Engineer: The target is NAD-dependent methanol dehydrogenase, and the site is a mostly helical patch on its surface.

Target sequence: MTHFSLALPPRIAFGRTCSDAAPDACLVLGQRVLMLRSPSVSAAGRIGRALEEKGAELVAEDHRGEPTIHALRAALDRWRKAPPDVILAIGGGSVIDMGKALAALLPQPGPAEDHLEIVGAGRPLDAPPLPVIAVPTTAGTGAEATKNSVIGVPEAGRKVSLRDAGMIPARAFVDPALTDESPRNVTLASGLDAITQVIEPYLSARANLVTDALCRDAISRGIDALHWLMAEESAEARDTMAYVSLIGGIALTNAGLGAVHGLAGVVGGQTGLAHGAICGRLLVPVLRANEEALAVDRDTARIDFVARILADQFGVPKMGAFDAFQDWIDDQGLPYIPRPENSETVLGSWAEAAADASSMKANPVPLPRERLAAILSEASA

Starting minibinder: PDEAFLKFFEKARQRFLERGGDEEEFEAFAEEFIAAYEEMKRAGRSSYQLRKLKYFASDFLNKR

Computed backbone of the complex, before any changes:
Amino acid sequence: MTHFSLALPPRIAFGRTCSDAAPDACLVLGQRVLMLRSPSVSAAGRIGRALEEKGAELVAEDHRGEPTIHALRAALDRWRKAPPDVILAIGGGSVIDMGKALAALLPQPGPAEDHLEIVGAGRPLDAPPLPVIAVPTTAGTGAEATKNSVIGVPEAGRKVSLRDAGMIPARAFVDPALTDESPRNVTLASGLDAITQVIEPYLSARANLVTDALCRDAISRGIDALHWLMAEESAEARDTMAYVSLIGGIALTNAGLGAVHGLAGVVGGQTGLAHGAICGRLLVPVLRANEEALAVDRDTARIDFVARILADQFGVPKMGAFDAFQDWIDDQGLPYIPRPENSETVLGSWAEAAADASSMKANPVPLPRERLAAILSEASA
Amino acid sequence: PDEAFLKFFEKARQRFLERGGDEEEFEAFAEEFIAAYEEMKRAGRSSYQLRKLKYFASDFLNKR
Repeated sequence: MTHFSLALPPRIAFGRTCSDAAPDACLVLGQRVLMLRSPSVSAAGRIGRALEEKGAELVAEDHRGEPTIHALRAALDRWRKAPPDVILAIGGGSVIDMGKALAALLPQPGPAEDHLEIVGAGRPLDAPPLPVIAVPTTAGTGAEATKNSVIGVPEAGRKVSLRDAGMIPARAFVDPALTDESPRNVTLASGLDAITQVIEPYLSARANLVTDALCRDAISRGIDALHWLMAEESAEARDTMAYVSLIGGIALTNAGLGAVHGLAGVVGGQTGLAHGAICGRLLVPVLRANEEALAVDRDTARIDFVARILADQFGVPKMGAFDAFQDWIDDQGLPYIPRPENSETVLGSWAEAAADASSMKANPVPLPRERLAAILSEASA
Repeated sequence: PDEAFLKFFEKARQRFLERGGDEEEFEAFAEEFIAAYEEMKRAGRSSYQLRKLKYFASDFLNKR
């Protein structure tokens, strides 16, 4: 009931086939359209043809893998002299992040690095970003609703954020049909990412009344939908997971995250393991650590709520809920974080770097570096 | 058993065998599960309750 602000895309469409409206949405913003796409998404071809039939000046570029500072520099070199009116990003979180980052940096006069957190000065943007229209094809990151892009900086061994409220897409078209029949491993990792992103904002020190209402509803929906999808393909479960992913993007933008994401940025930069797999491996160890620390002298109602949802889902008493969830994740075959050479020293250094991460600041309770290192050890092969 | 149900089991069978499971063990489980599922349908159980039985089957078959 205190102060909060709320930032989200001004227009969100959700529903099967809603992505068919993306061409008209682009043309409201201008005729020069840059489409960034995942290489294998058939919807990108259909939307591109519709744009060309409607008179757009369309250029389509493929984007593979997570964005890097090198890929950003190359794209800036291609587009700065004649920027598009709108960037249409059709793909998973990496494609959407690339589109948001490019749209944010194209109007800026200086080097891209100056605006990055951690490895740069974190300098505010000097000019507003170009508009982005986001069409997610995975249900995981919620990137269609967030104000940041995660950028790999190989020279620093880190993934860091470019962050600005103007980076939020002007439109999000969340079309669950685009996630249908995703491979099992992608479904598992992205689903655990989406679940983490509704749990962490609910537990966050920066939680607010609006994100609480959204997260309380989305947590049980996401856990059940992922359980369902690991048993069988279901359009209803796909719709639910896409909704949970969208809510996760809204929630994290407005309430922050926590220790899972504080650790995940460092681990991702060091190992190259997929973000959702890292989050899925860290989630239960972090929940246990937060529960222990909160029980000392803090309000436990929020983490108790999460535990009760898990207990109900897996048919166990509340005190066995986190163990049951961990066992279930293990049984689905989620990859472990690769254990590094000299693991005691290396995990300690990752814990030290993670303690200063922006996402860590929203964790509901301080976790000492020794506890963070123990969490990393538990999540590693 | 309907077409969706058979599709569920074919995918579960594939995963079980890929993880090194024994085909005779799968077939024995499948017989017991089909009998339980058909009994629940005859008893008029909700679609949600039938879905929870599929969760049980999937979780059991994924255990090492």

How do the two meet?

Analyst: Every structure and outcome here is computed, with nothing measured in an assay. Binder helix 3 lies against target D224, H227, W228, M230, A231, E232, W328 and Q332. Binder helix 1 reaches target R184, A231 and D331.

Engineer: Tighter or looser binding after N62H with K63L?

Analyst: Far looser, by prediction. Binder N62, on helix 3, hydrogen-bonds to target Q332, while K63 in the tail only grazes target D331. The variant cannot be placed reliably, so its contacts are unknown. Histidine may fit that hydrogen bond poorly, but either mutation could be responsible.

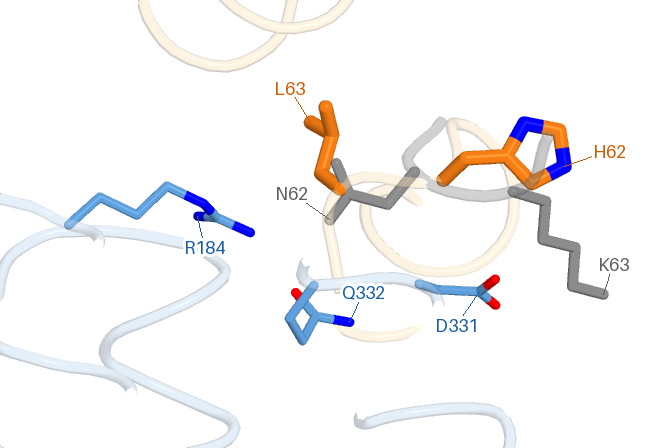
N62H and K63L overlaid on the earlier pose, with old side chains gray, new ones orange and target R184, D331 and Q332 blue. Dashes in these pictures mark polar contacts in a single prediction; the text goes by what most predictions agree on, which may be fewer bonds.

Engineer: Does F8Y improve affinity?

Analyst: No, predicted affinity drops sharply. Binder F8, on helix 1, rests against target A231, and with tyrosine no dependable pose emerges. The added hydroxyl may be hard to accommodate at a nonpolar contact.

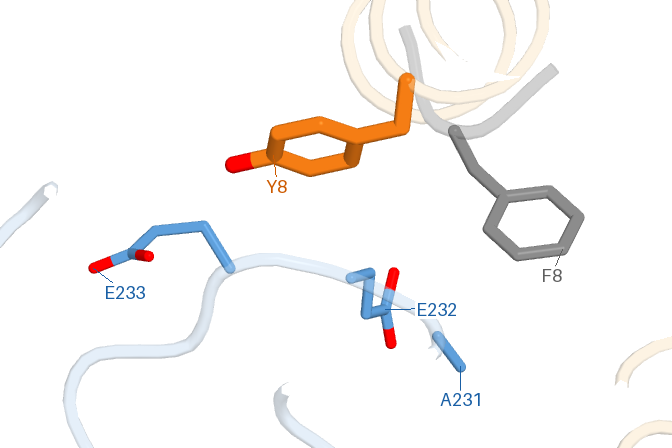
F8Y overlaid on the earlier pose, beside target A231, E232 and E233.

Engineer: Would the R19K variant be a stronger or a weaker candidate?

Analyst: Weaker, the prediction suggests. Binder R19, on helix 1, hydrogen-bonds to the backbone of target D331, which lysine hardly reaches. Both are positive, so arginine's length and hydrogen-bonding geometry probably matter more than charge alone.

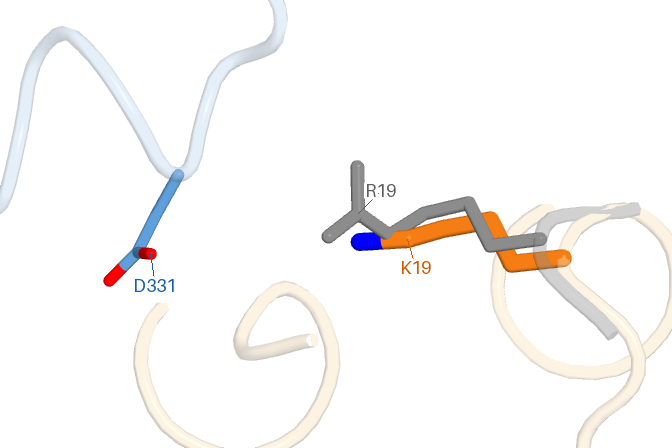
R19K beside target D331.

Engineer: Tighter or looser after R64M?

Analyst: Much looser in the model. Binder R64 ends the tail, brushing target D330 and D331, and the variant has no trustworthy placement. Losing a positive charge near those acids may hurt, though such faint contacts hardly explain so large a drop.

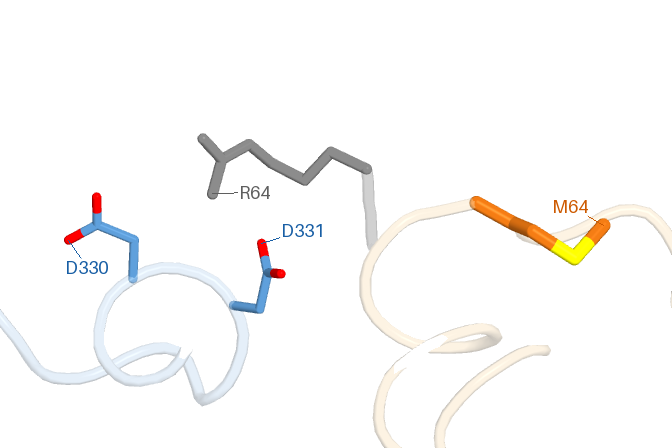
R64M overlaid on the earlier pose, near target D330 and D331.

Engineer: Can you tell me whether K63Y improves affinity?

Analyst: Computed affinity falls steeply. The light touch of binder K63 on target D331 gives way to an uncertain pose. Tyrosine, like the earlier leucine, removes a positive charge near an acidic patch, which could be a shared cause.

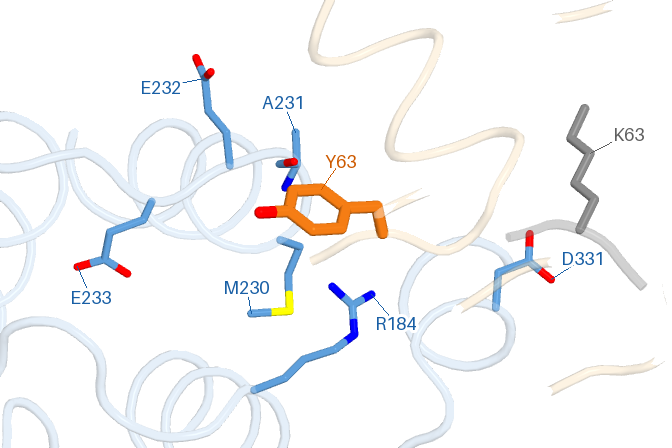
K63Y overlaid on the earlier pose, with target residues including R184, E232 and D331.

Engineer: Would P1M with Y55I make a stronger or a weaker candidate?

Analyst: A far weaker one, as modelled. Binder P1 has no stable target contact. Y55, on helix 3, nestles against target D224, H227 and W228 and hydrogen-bonds to D224's side chain and backbone. Isoleucine lacks both ring and hydroxyl, a plausible reason why no reliable pose remains, although P1M's share is unknown.

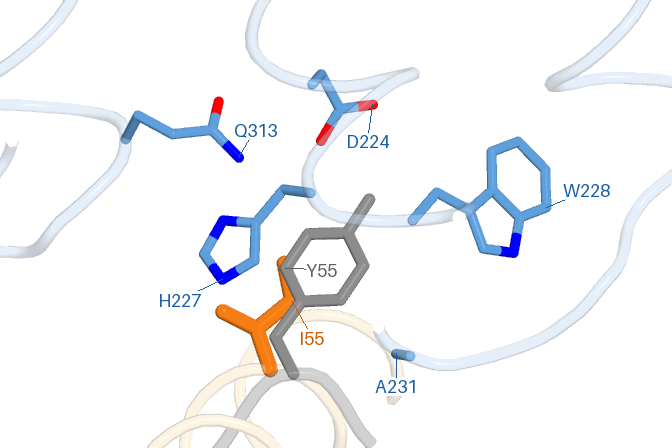
Y55I overlaid on the earlier pose, with target residues including D224, H227 and W228.

Engineer: Tighter or looser with R51Y and D59Y?

Analyst: Predicted binding is far looser. On binder helix 3, R51 forms a salt bridge with target D224 and leans on W228, while D59 hydrogen-bonds to target H227 and W328. The variant's placement is unresolved. Bulky, neutral rings probably suit these polar pairings poorly, but the two effects cannot be separated.

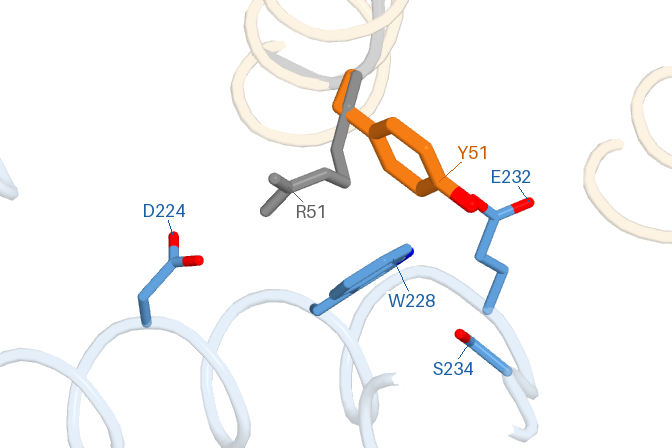
R51Y overlaid on the earlier pose, near target D224, W228, E232 and S234.

Engineer: Does A28E with R45A improve affinity?

Analyst: Yes, predicted affinity improves, and this variant replaces the start as the current lead. Binder position 28 is on helix 2 and position 45 is in a loop. Neither steadily touches the target before or after, so the contacts offer no explanation, and neither mutation earns sole credit.

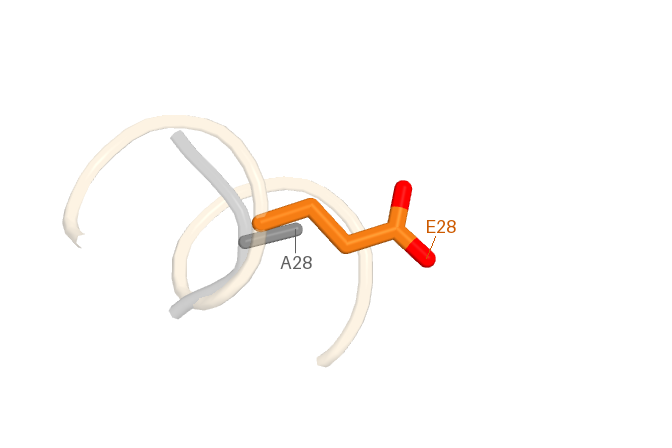
A28E, with no target residue close enough to draw.

Engineer: Is the candidate stronger or weaker with F9L added?

Analyst: Stronger, the model indicates, and it becomes the current lead. Neither side chain at this helix 1 position engages the target, but binder R64 gains a hydrogen bond to the backbone of target D330. Leucine may alter how the binder's own helices settle.

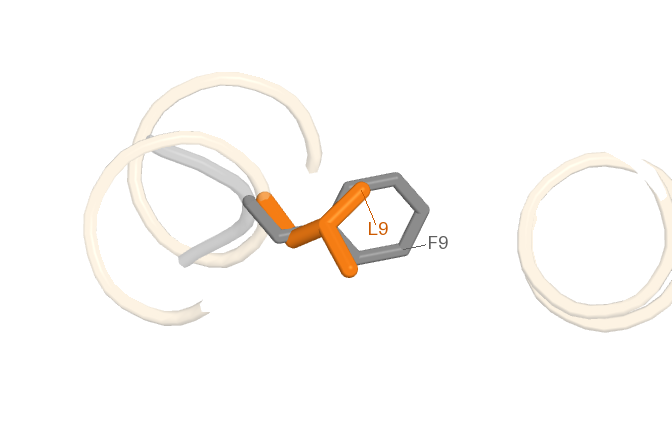
F9L, with no target residue within drawing range.

Engineer: Tighter or looser after A57I with S58F?

Analyst: Far looser, according to the prediction, so both are left out. On binder helix 3, A57 has no lasting target contact, while S58 sits against target A231. No convincing pose emerges. Phenylalanine may be too large for serine's space, though this pair alone cannot establish that.

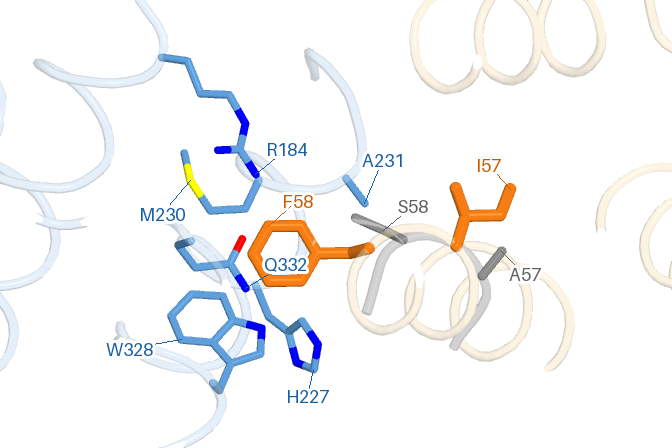
S58F and A57I overlaid on the earlier pose, with target residues including H227, M230 and A231.

Engineer: Does L53Y raise affinity?

Analyst: Yes, computed affinity rises, making this the current lead. Binder position 53, on helix 3, holds no steady target contact with either side chain. Elsewhere, binder R64 gains a salt bridge with target D330, while losing its hydrogen bond to that residue's backbone and the one from its own backbone to target D331. The benefit is presumably indirect.

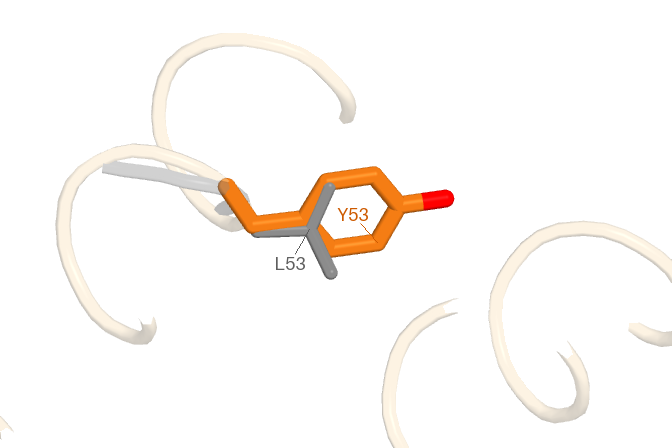
L53Y, with no target residue near enough to show.

Engineer: Would the E28R variant be stronger or weaker?

Analyst: Neither; it is predicted to be about equivalent, and the current lead stays. Binder position 28 remains off the interface with either charge. The salt bridge from binder R64 to target D330 disappears, suggesting that this pairing is dispensable.

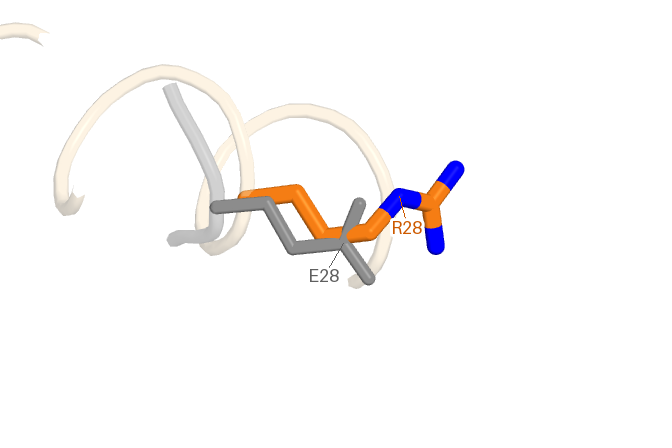
E28R, with no target residue close enough to draw.

Engineer: Tighter or looser with E28R and A57I together?

Analyst: Tighter in the model, and both join the current lead. Neither position steadily contacts the target before or after, but binder F8 now also meets target E232, and binder S58 hydrogen-bonds to the backbone of target M230, as it does in the starting design. Since E28R alone changes little, A57I probably supplies the gain, at least alongside R28, perhaps by adjusting how helix 3 sits. That also points to S58F as the trouble in the earlier pair.

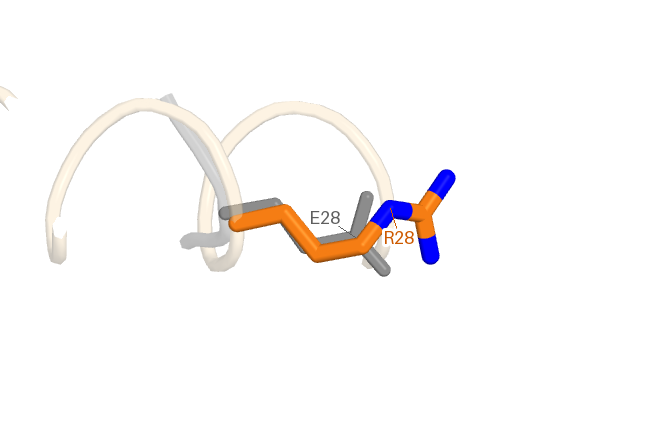
E28R, with no target residue within drawing range.

Engineer: Does F8L improve affinity?

Analyst: No, predicted affinity drops, so F8 stays. Leucine touches target A231 and E232 just as phenylalanine does, so no lost partner explains it. Taken with F8Y, this suggests a preference for a flat ring without a hydroxyl.

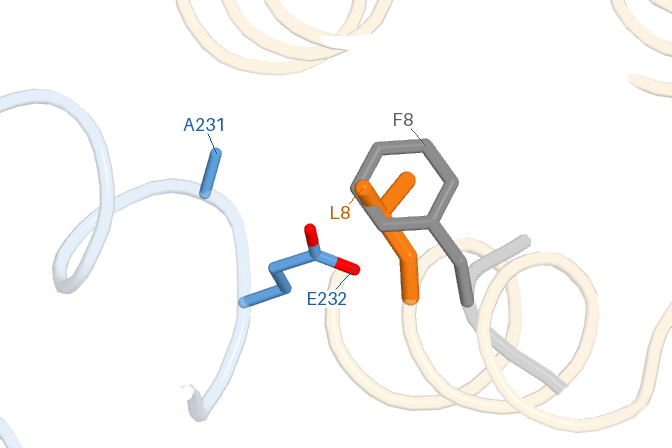
F8L beside target A231 and E232.

Engineer: Which design ranks highest overall?

Analyst: The one carrying F9L, A28R, R45A, L53Y and A57I relative to the start. Its predicted binding is far better, and its interface is modelled with confidence.

Final sequence: PDEAFLKFLEKARQRFLERGGDEEEFERFAEEFIAAYEEMKRAGASSYQLRKYKYFISDFLNKR

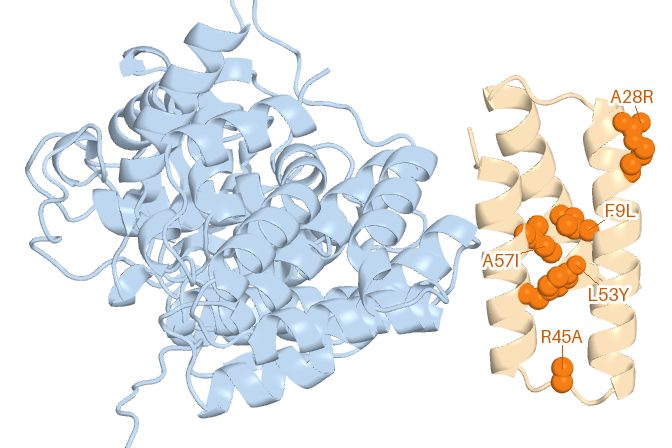
The whole final complex, with the target pale blue, the binder pale orange and side chains that differ from the start as orange spheres.

Engineer: What does this target want from a binder?

Analyst: The predictions favor a helix 3 with tyrosine at 55 against target D224, H227 and W228, and positive R51 and K54 pairing with target D224 and E232. Compact polar side chains complete that face: binder S58 bonds to the target's M230 backbone, D59 to its H227 and W328, and N62 to its Q332. These preferences rest on modelled contacts and paired mutations, with K54 never varied.

On helix 1, they favor phenylalanine at 8 against target A231 and E232, and arginine at 19 reaching the backbone of target D331. Binder R15 lies against target R184 despite their like charges, and its value is untested. The tail fares best with positive K63 and R64 near target D330 and D331.

The predictions argue against neutralizing that tail, putting tyrosine or leucine at 8 or lysine at 19, and probably against bulky rings at 51, 58 or 59. The computed gains all come from keeping the contacting side chains and changing positions away from the interface.